Tuning a minibinder against Clostridium PtsN

Target, the putative PTS IIA-like nitrogen-regulatory protein PtsN: MDITEMITINTVEFNLNLKTQGEVLEKITDILFKDNRIEDKKETLKGYIDRENECTTGIGFGLAIPHCKVESVIKPTIVCLKLNQAIDWNSLDEEPVNIIIGLAIPKKYEGTLHLEILGKLASNLMEDDFKRTLFNINDKNKLVTFLQENLMKVEE

Starting binder: HKKILNIKSTHTVKDANGKDVEVDLDMTLDLEDPKNRYLEIQITAGGKKSKYIAYIRAKDPKPKKTNDEEIPGLNEKAVKIAQADALTAYLSQ

Predicted structure:
């Protein structure tokens, strides 16, 4: 698996004017479908919604990590969206969200790659420097490189 | 209705002298009330135990030590690892 293909310029978008969690989740599935990462937009969107209904992925400080485990996902992908305005996500700290890191991982990797990415993200979120950098980057290429370096390469 | 996650893990962590120390982490996460979602942490190394109360949300008060026993040079690192393990378990359920 080529790890650098999980996060590319095609999976990162800035300056989005989306108003609701539903619109964000639809946008994520549209990006995934356009980039040939999923086979079925409806199945994937339902997967994101069902996961959110179990417990919020809004983990605080303006960040949400929507993720799902559905057969539709054929290529592992990390989508990063930065919104122009923060929106409601039922977050653990009761604050709205303006940065979205969406995971789409093929079901065959559910117990391996999926857990590794969630664990790497969780570990980085315990560090103030990682959080500050994530929120202050305003260049797509820098954000792609930053996420690749912190979520993927230390595994070796 | 009530939901409690029990998380156990073992890690090798370097102490202040660069020596590898095996730490056992035992955590309990209460999911019943998001505003009061406590993370209880027990760290065991070399027969000593250190206990903390924390939260998994990003805007936490600093973890609060709840017992007198110390594990010199390891507590801050081990607490961060415990918080990360608990958040991973929360996300992956």

The site on the target combines a helical face running from Leu115 to Met126, helix residues Arg51 and Glu54, and loops carrying Cys55, Thr56, Ile59, His67, Leu92 and Glu127. The binder meets it with a helix and several loops. All structures and outcomes here are computed rather than measured, with each effect judged from how a model scores the predicted interfaces. Every candidate is a mutation of the reference, the best binder so far, and is compared with it.

What happens when Ala84, in the binder's helix, is changed to Asp?

Prediction: The candidate is expected to be a much weaker binder. Ala84 rests against the target's Ala122 and Ser123, and with Asp the model finds no reliable complex. A larger, charged group probably fits poorly in this close approach.

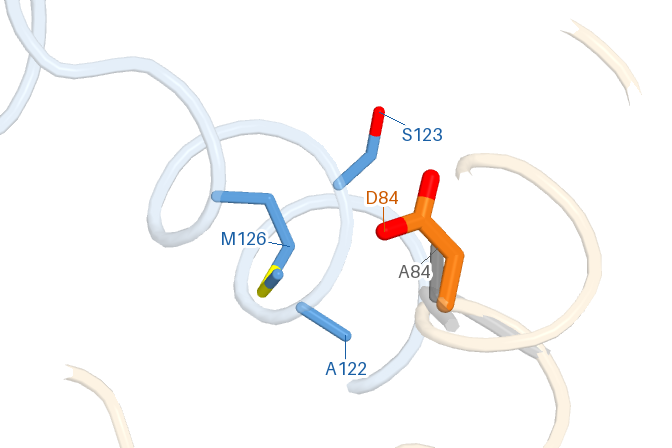
Ala84 to Asp beside Ala122, Ser123 and Met126, with the old side chain gray, the new one orange and target residues blue. Throughout, dashed lines are the polar contacts of just the one model drawn; some don't hold up in repeat predictions, and the text doesn't count them.

How does Tyr90 to Asp, further along the helix, fare?

Prediction: It is far inferior by the score. Tyr90 lies against the target's Cys55 and Leu92 and hydrogen-bonds to the backbone of Thr56. Asp yields no trustworthy placement, plausibly because it lacks the ring's reach and nonpolar surface.

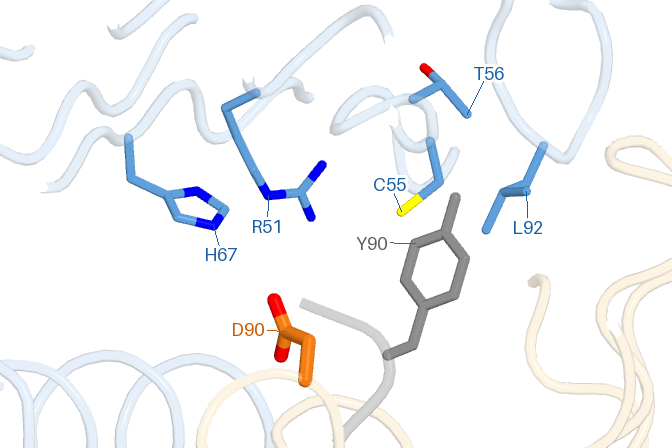
Tyr90 to Asp, overlaid on the reference pose, near target Cys55, Thr56 and Leu92.

Does reversing a loop charge, Arg37 to Glu, matter?

Prediction: The score is about level. Both side chains lean on the target's Leu92, suggesting that this contact uses their carbon stems whatever the charge at the tip.

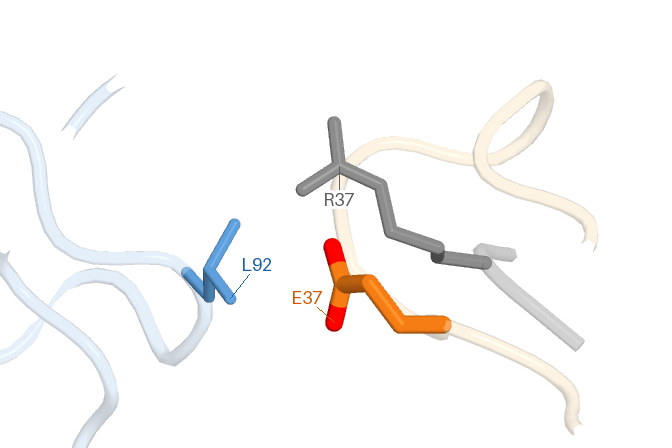
Arg37 to Glu next to target Leu92.

What about Ala58 to Tyr, in another binder loop?

Prediction: Expected binding hardly changes. Tyr keeps the contact with the target's Phe61 and reaches Met126 and Lys131, but the backbone hydrogen bond with Ile59 disappears. The binder's Leu87 also leaves Met126, and its Gln93 leaves Cys55. Gains and losses seem to cancel.

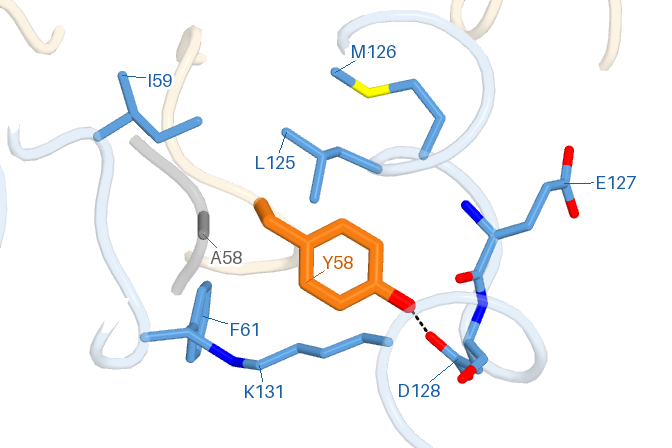
Ala58 to Tyr among target Ile59, Phe61, Met126 and Lys131.

How does the helix respond to Ala84 to Leu?

Prediction: This is expected to be a weaker binder. Leu adds the target's Met126 to its neighbours, but the binder shifts. Its loops gain contacts with Leu92 and Glu94, while its Leu87 loses Met126 and its Thr88 loses Leu118. Even uncharged bulk appears to unseat the helix.

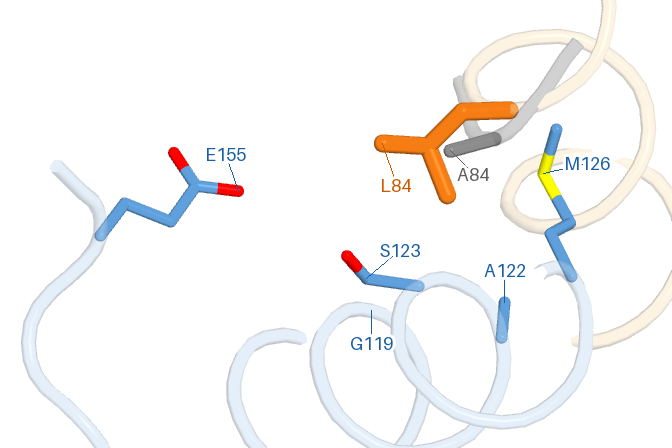
Ala84 to Leu facing target Ala122, Ser123 and Met126.

What does the loop mutation Arg37 to Lys do?

Prediction: The candidate roughly ties with the reference. Lys offers a similar long stem and rests on the target's Leu92 as Arg does.

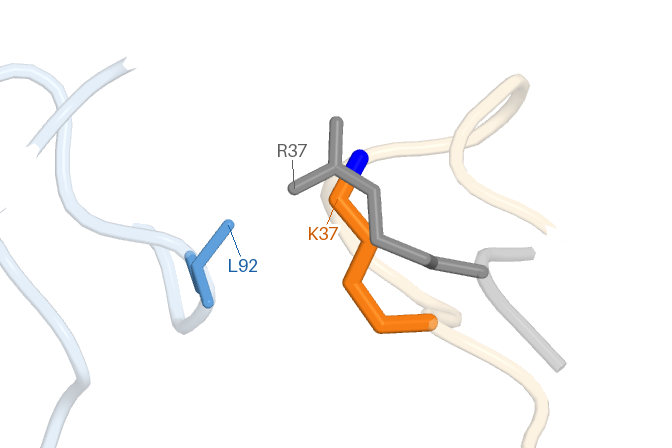
Arg37 to Lys alongside target Leu92.

What follows from Leu91 to Val, near the end of the helix?

Prediction: Much weaker binding is expected. Leu91 nestles against the target's His67 and Leu118, while its backbone hydrogen-bonds to Arg51 and His67. With Val, no dependable pose emerges. Being shorter and branched close to the backbone, Val may both underfill the space and disturb the helix end.

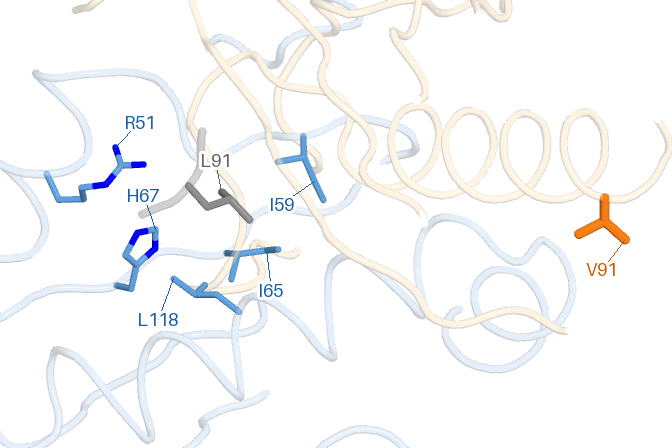
Leu91 to Val, overlaid on the reference pose, near target Arg51, His67 and Leu118.

And Leu87 to Ala, one helical turn earlier?

Prediction: The candidate is superior by the score and becomes the reference. Leu87 presses on the target's Ile59, Ala122 and Met126, whereas Ala only grazes the latter two. Elsewhere, the binder's His1 meets Glu54, its Leu31 meets Leu92, and its Arg37 hydrogen-bonds to the Leu92 backbone, though its Lys35 leaves Glu94. Removing bulk may let the whole binder settle more comfortably.

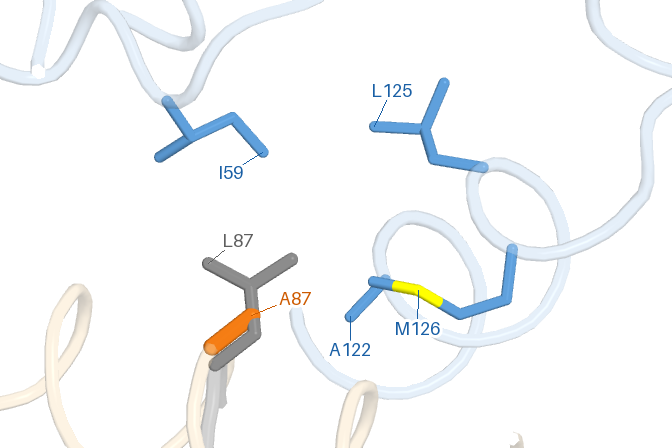
Leu87 to Ala opposite target Ile59, Ala122 and Met126.

With Ala87 in place, how does Tyr90 to Arg perform?

Prediction: It scores far below the reference. The ring of Tyr90 now touches the target's Ile59 as well as Cys55 and Leu92, and the Arg version cannot be placed with confidence. A flexible, charged chain is probably a poor substitute on this nonpolar patch.

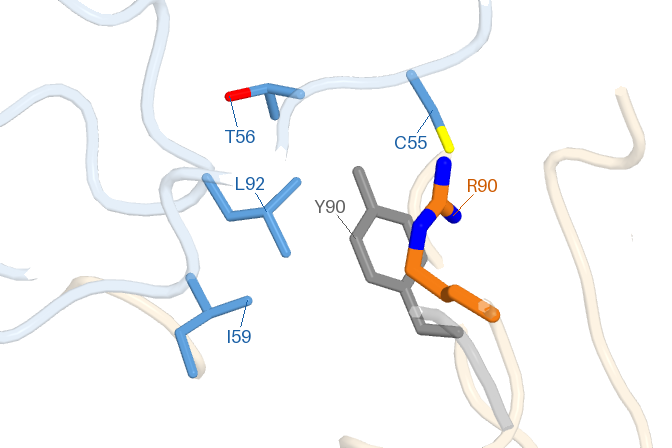
Tyr90 to Arg, overlaid on the reference pose, near target Cys55, Thr56, Ile59 and Leu92.

What is the effect of Ala84 to Trp in the helix?

Prediction: The result is expected to be a far weaker binder. Trp keeps the target's Ala122 and Ser123, adds Met126 and hydrogen-bonds to the Ser123 backbone. However, the binder's Lys80, Thr88 and Tyr90 lose Met126, Leu118 and Ile59, respectively. Together with Asp and Leu, this suggests that position 84 has little room to spare.

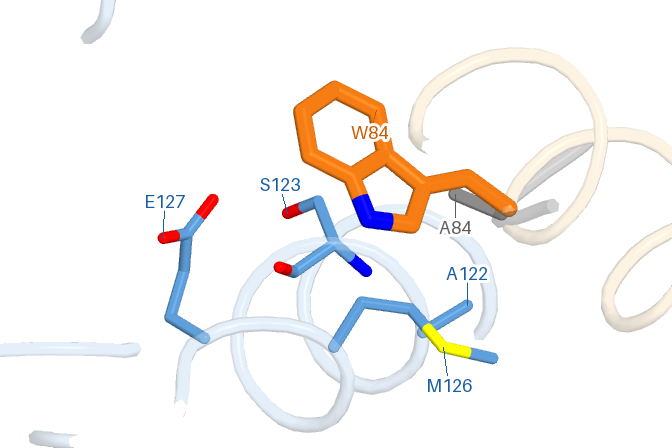
Ala84 to Trp against target Ala122, Ser123 and Met126.

Does Ser92 to Arg, at the helix end, make a difference?

Prediction: The score is much the same. Ser only brushes the target's Leu115 and Leu118, while Arg settles against Leu115. This added contact, probably at the rim of the interface, brings no clear benefit.

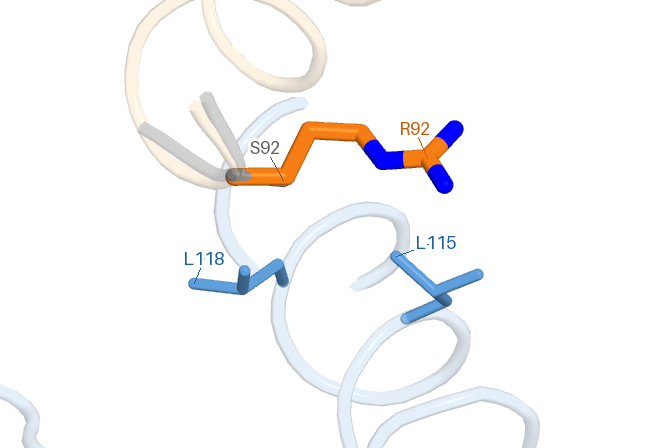
Ser92 to Arg near target Leu115 and Leu118.

How does the loop mutation Pro34 to Arg turn out?

Prediction: It is inferior by the score. Both residues merely skim the target's Glu94, so Arg gains no salt bridge. The binder's Arg57 takes up a contact with Asp93 as Ile56 drops it, and its Leu91 loses Thr57. Proline's rigidity may be helping to shape the loop.

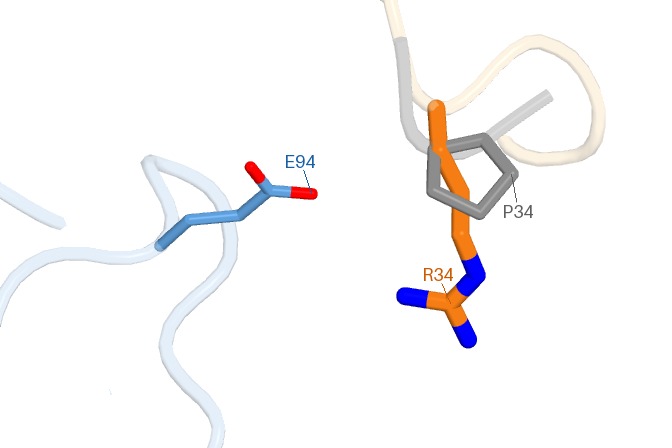
Pro34 to Arg near target Glu94.

What comes of Thr66 to Leu, in a different loop?

Prediction: This candidate is expected to be a stronger binder, and it is carried forward as the reference. Neither residue makes a lasting contact with the target, and the only change is that the binder's Ile56 leaves Asp93. The contacts do not explain the gain.

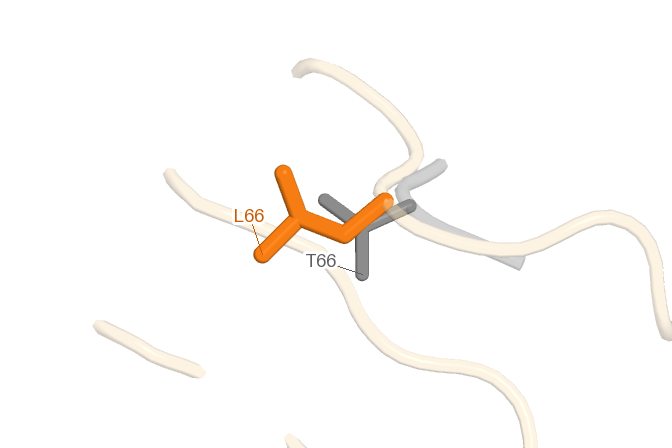
Thr66 to Leu, with no target residue close enough to draw.

Does Asp30 to Asn, on a binder strand, have an effect?

Prediction: It scores on a par with the reference. Neither side chain engages the target, so the charge seems dispensable. The binder's Lys80 gains packing against Glu127 without evident benefit.

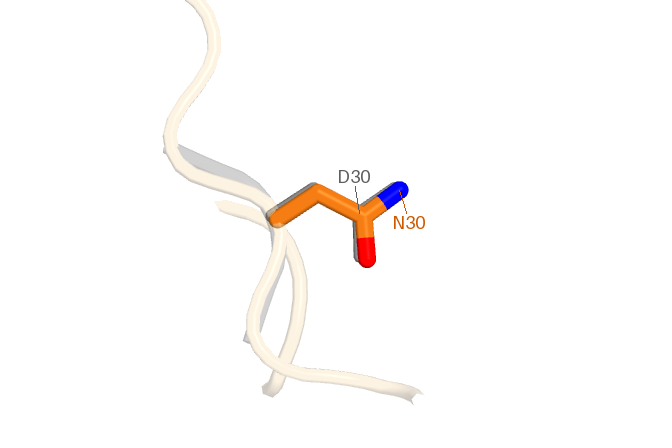
Asp30 to Asn, with no target residue in drawing range.

How does Tyr90 to Arg fare now that Leu66 is present?

Prediction: It is far inferior by the score. This time there is a pose to inspect: Arg keeps the target's Cys55 and Leu92 and the hydrogen bond to Thr56, but loses Ile59 and brings its positive charge near Arg51. Repulsion may add to the cost of losing the ring, which Asp also fails to replace.

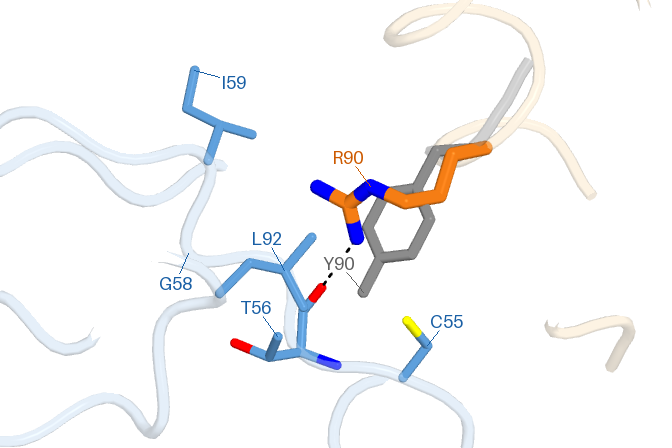
Tyr90 to Arg beside target Cys55, Thr56, Ile59 and Leu92.

What about Glu76 to Asp, early in the helix?

Prediction: Expected binding is essentially unchanged. Neither acid is in steady contact with the target, which probably explains why shortening the side chain matters so little.

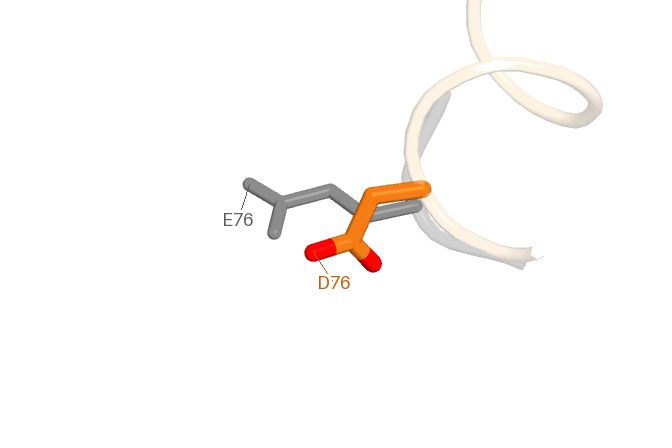
Glu76 to Asp, with no target residue near enough to show.

How does the loop take Pro34 to Asn?

Prediction: A much weaker binder is expected. The faint touch on the target's Glu94 vanishes, the binder's Leu31 leaves Leu92, and its Ala58 leaves Glu95. As with Arg, the cost seems to come from losing proline's hold on the loop.

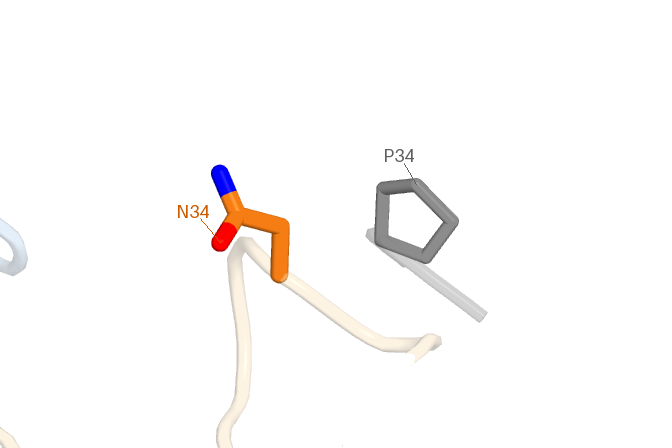
Pro34 to Asn, with the reference overlaid on the new pose and no target residue close enough to draw.

What happens with Arg37 to Leu in the same loop?

Prediction: The score falls far below the reference. Leu still touches the target's Leu92 but loses the hydrogen bond to its backbone. The binder's Leu31, Ala58 and Leu91 lose Leu92, Glu95 and Thr57, respectively, and new contacts, including a salt bridge from its Lys35 to Glu94, do not compensate. Glu and Lys are tolerated in the starting design, which lacks that hydrogen bond, so either the bond or a long, polar-tipped side chain may be what matters.

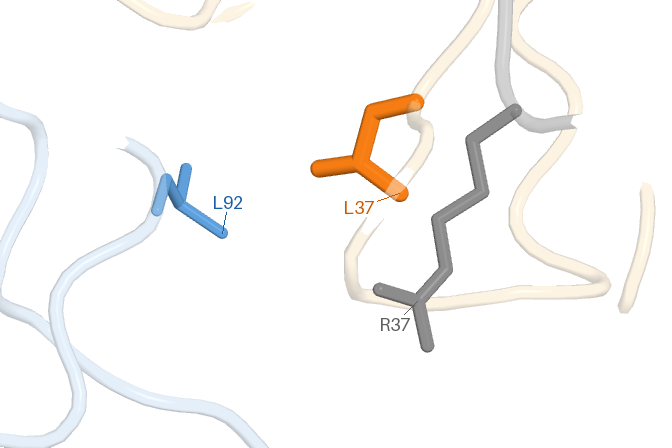
Arg37 to Leu beside target Leu92, with the reference overlaid on the new pose.

The best design overall carries Leu87 to Ala and Thr66 to Leu. It is superior to the start by the score, and its interface is predicted with confidence.

Final binder: HKKILNIKSTHTVKDANGKDVEVDLDMTLDLEDPKNRYLEIQITAGGKKSKYIAYIRAKDPKPKKLNDEEIPGLNEKAVKIAQADAATAYLSQ

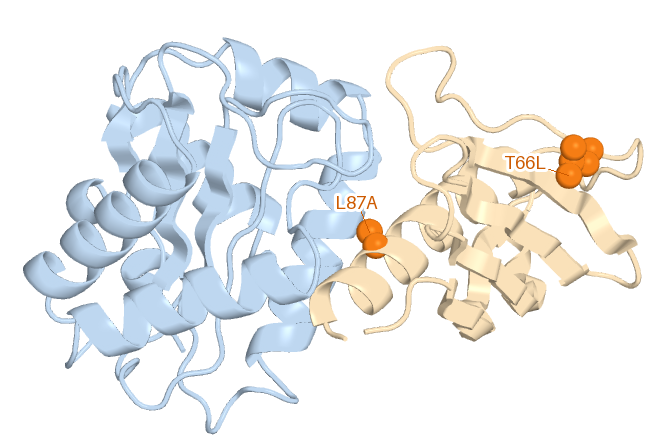
The final complex, with the target pale blue, the binder pale orange and the mutated side chains as orange spheres.

Against this target, the predictions favor a helix with small side chains at binder positions 84 and 87, facing Ala122, Ser123 and Met126, followed by larger anchors. Tyr90 covers the target's Cys55, Ile59 and Leu92 and hydrogen-bonds to Thr56. Leu91 fits against Thr57, Ile59, His67 and Leu118, with its backbone bonded to Arg51 and His67. The binder's Thr88 packing on Leu118 and its Lys80 salt bridge to Glu127 persist from the start, though neither is tested by mutation.

In the binder's loops, the predictions favor Pro34, a long polar residue at 37 beside the target's Leu92, and, for unclear reasons, Leu66. Positions 30, 58, 76 and 92 tolerate the changes tried. The choices to avoid are bulk or charge at 84, either charge in place of Tyr90, Val at 91, Leu at 37, and Arg or Asn in place of Pro34. Added contacts at one position count for little when the rest of the binder sits less well.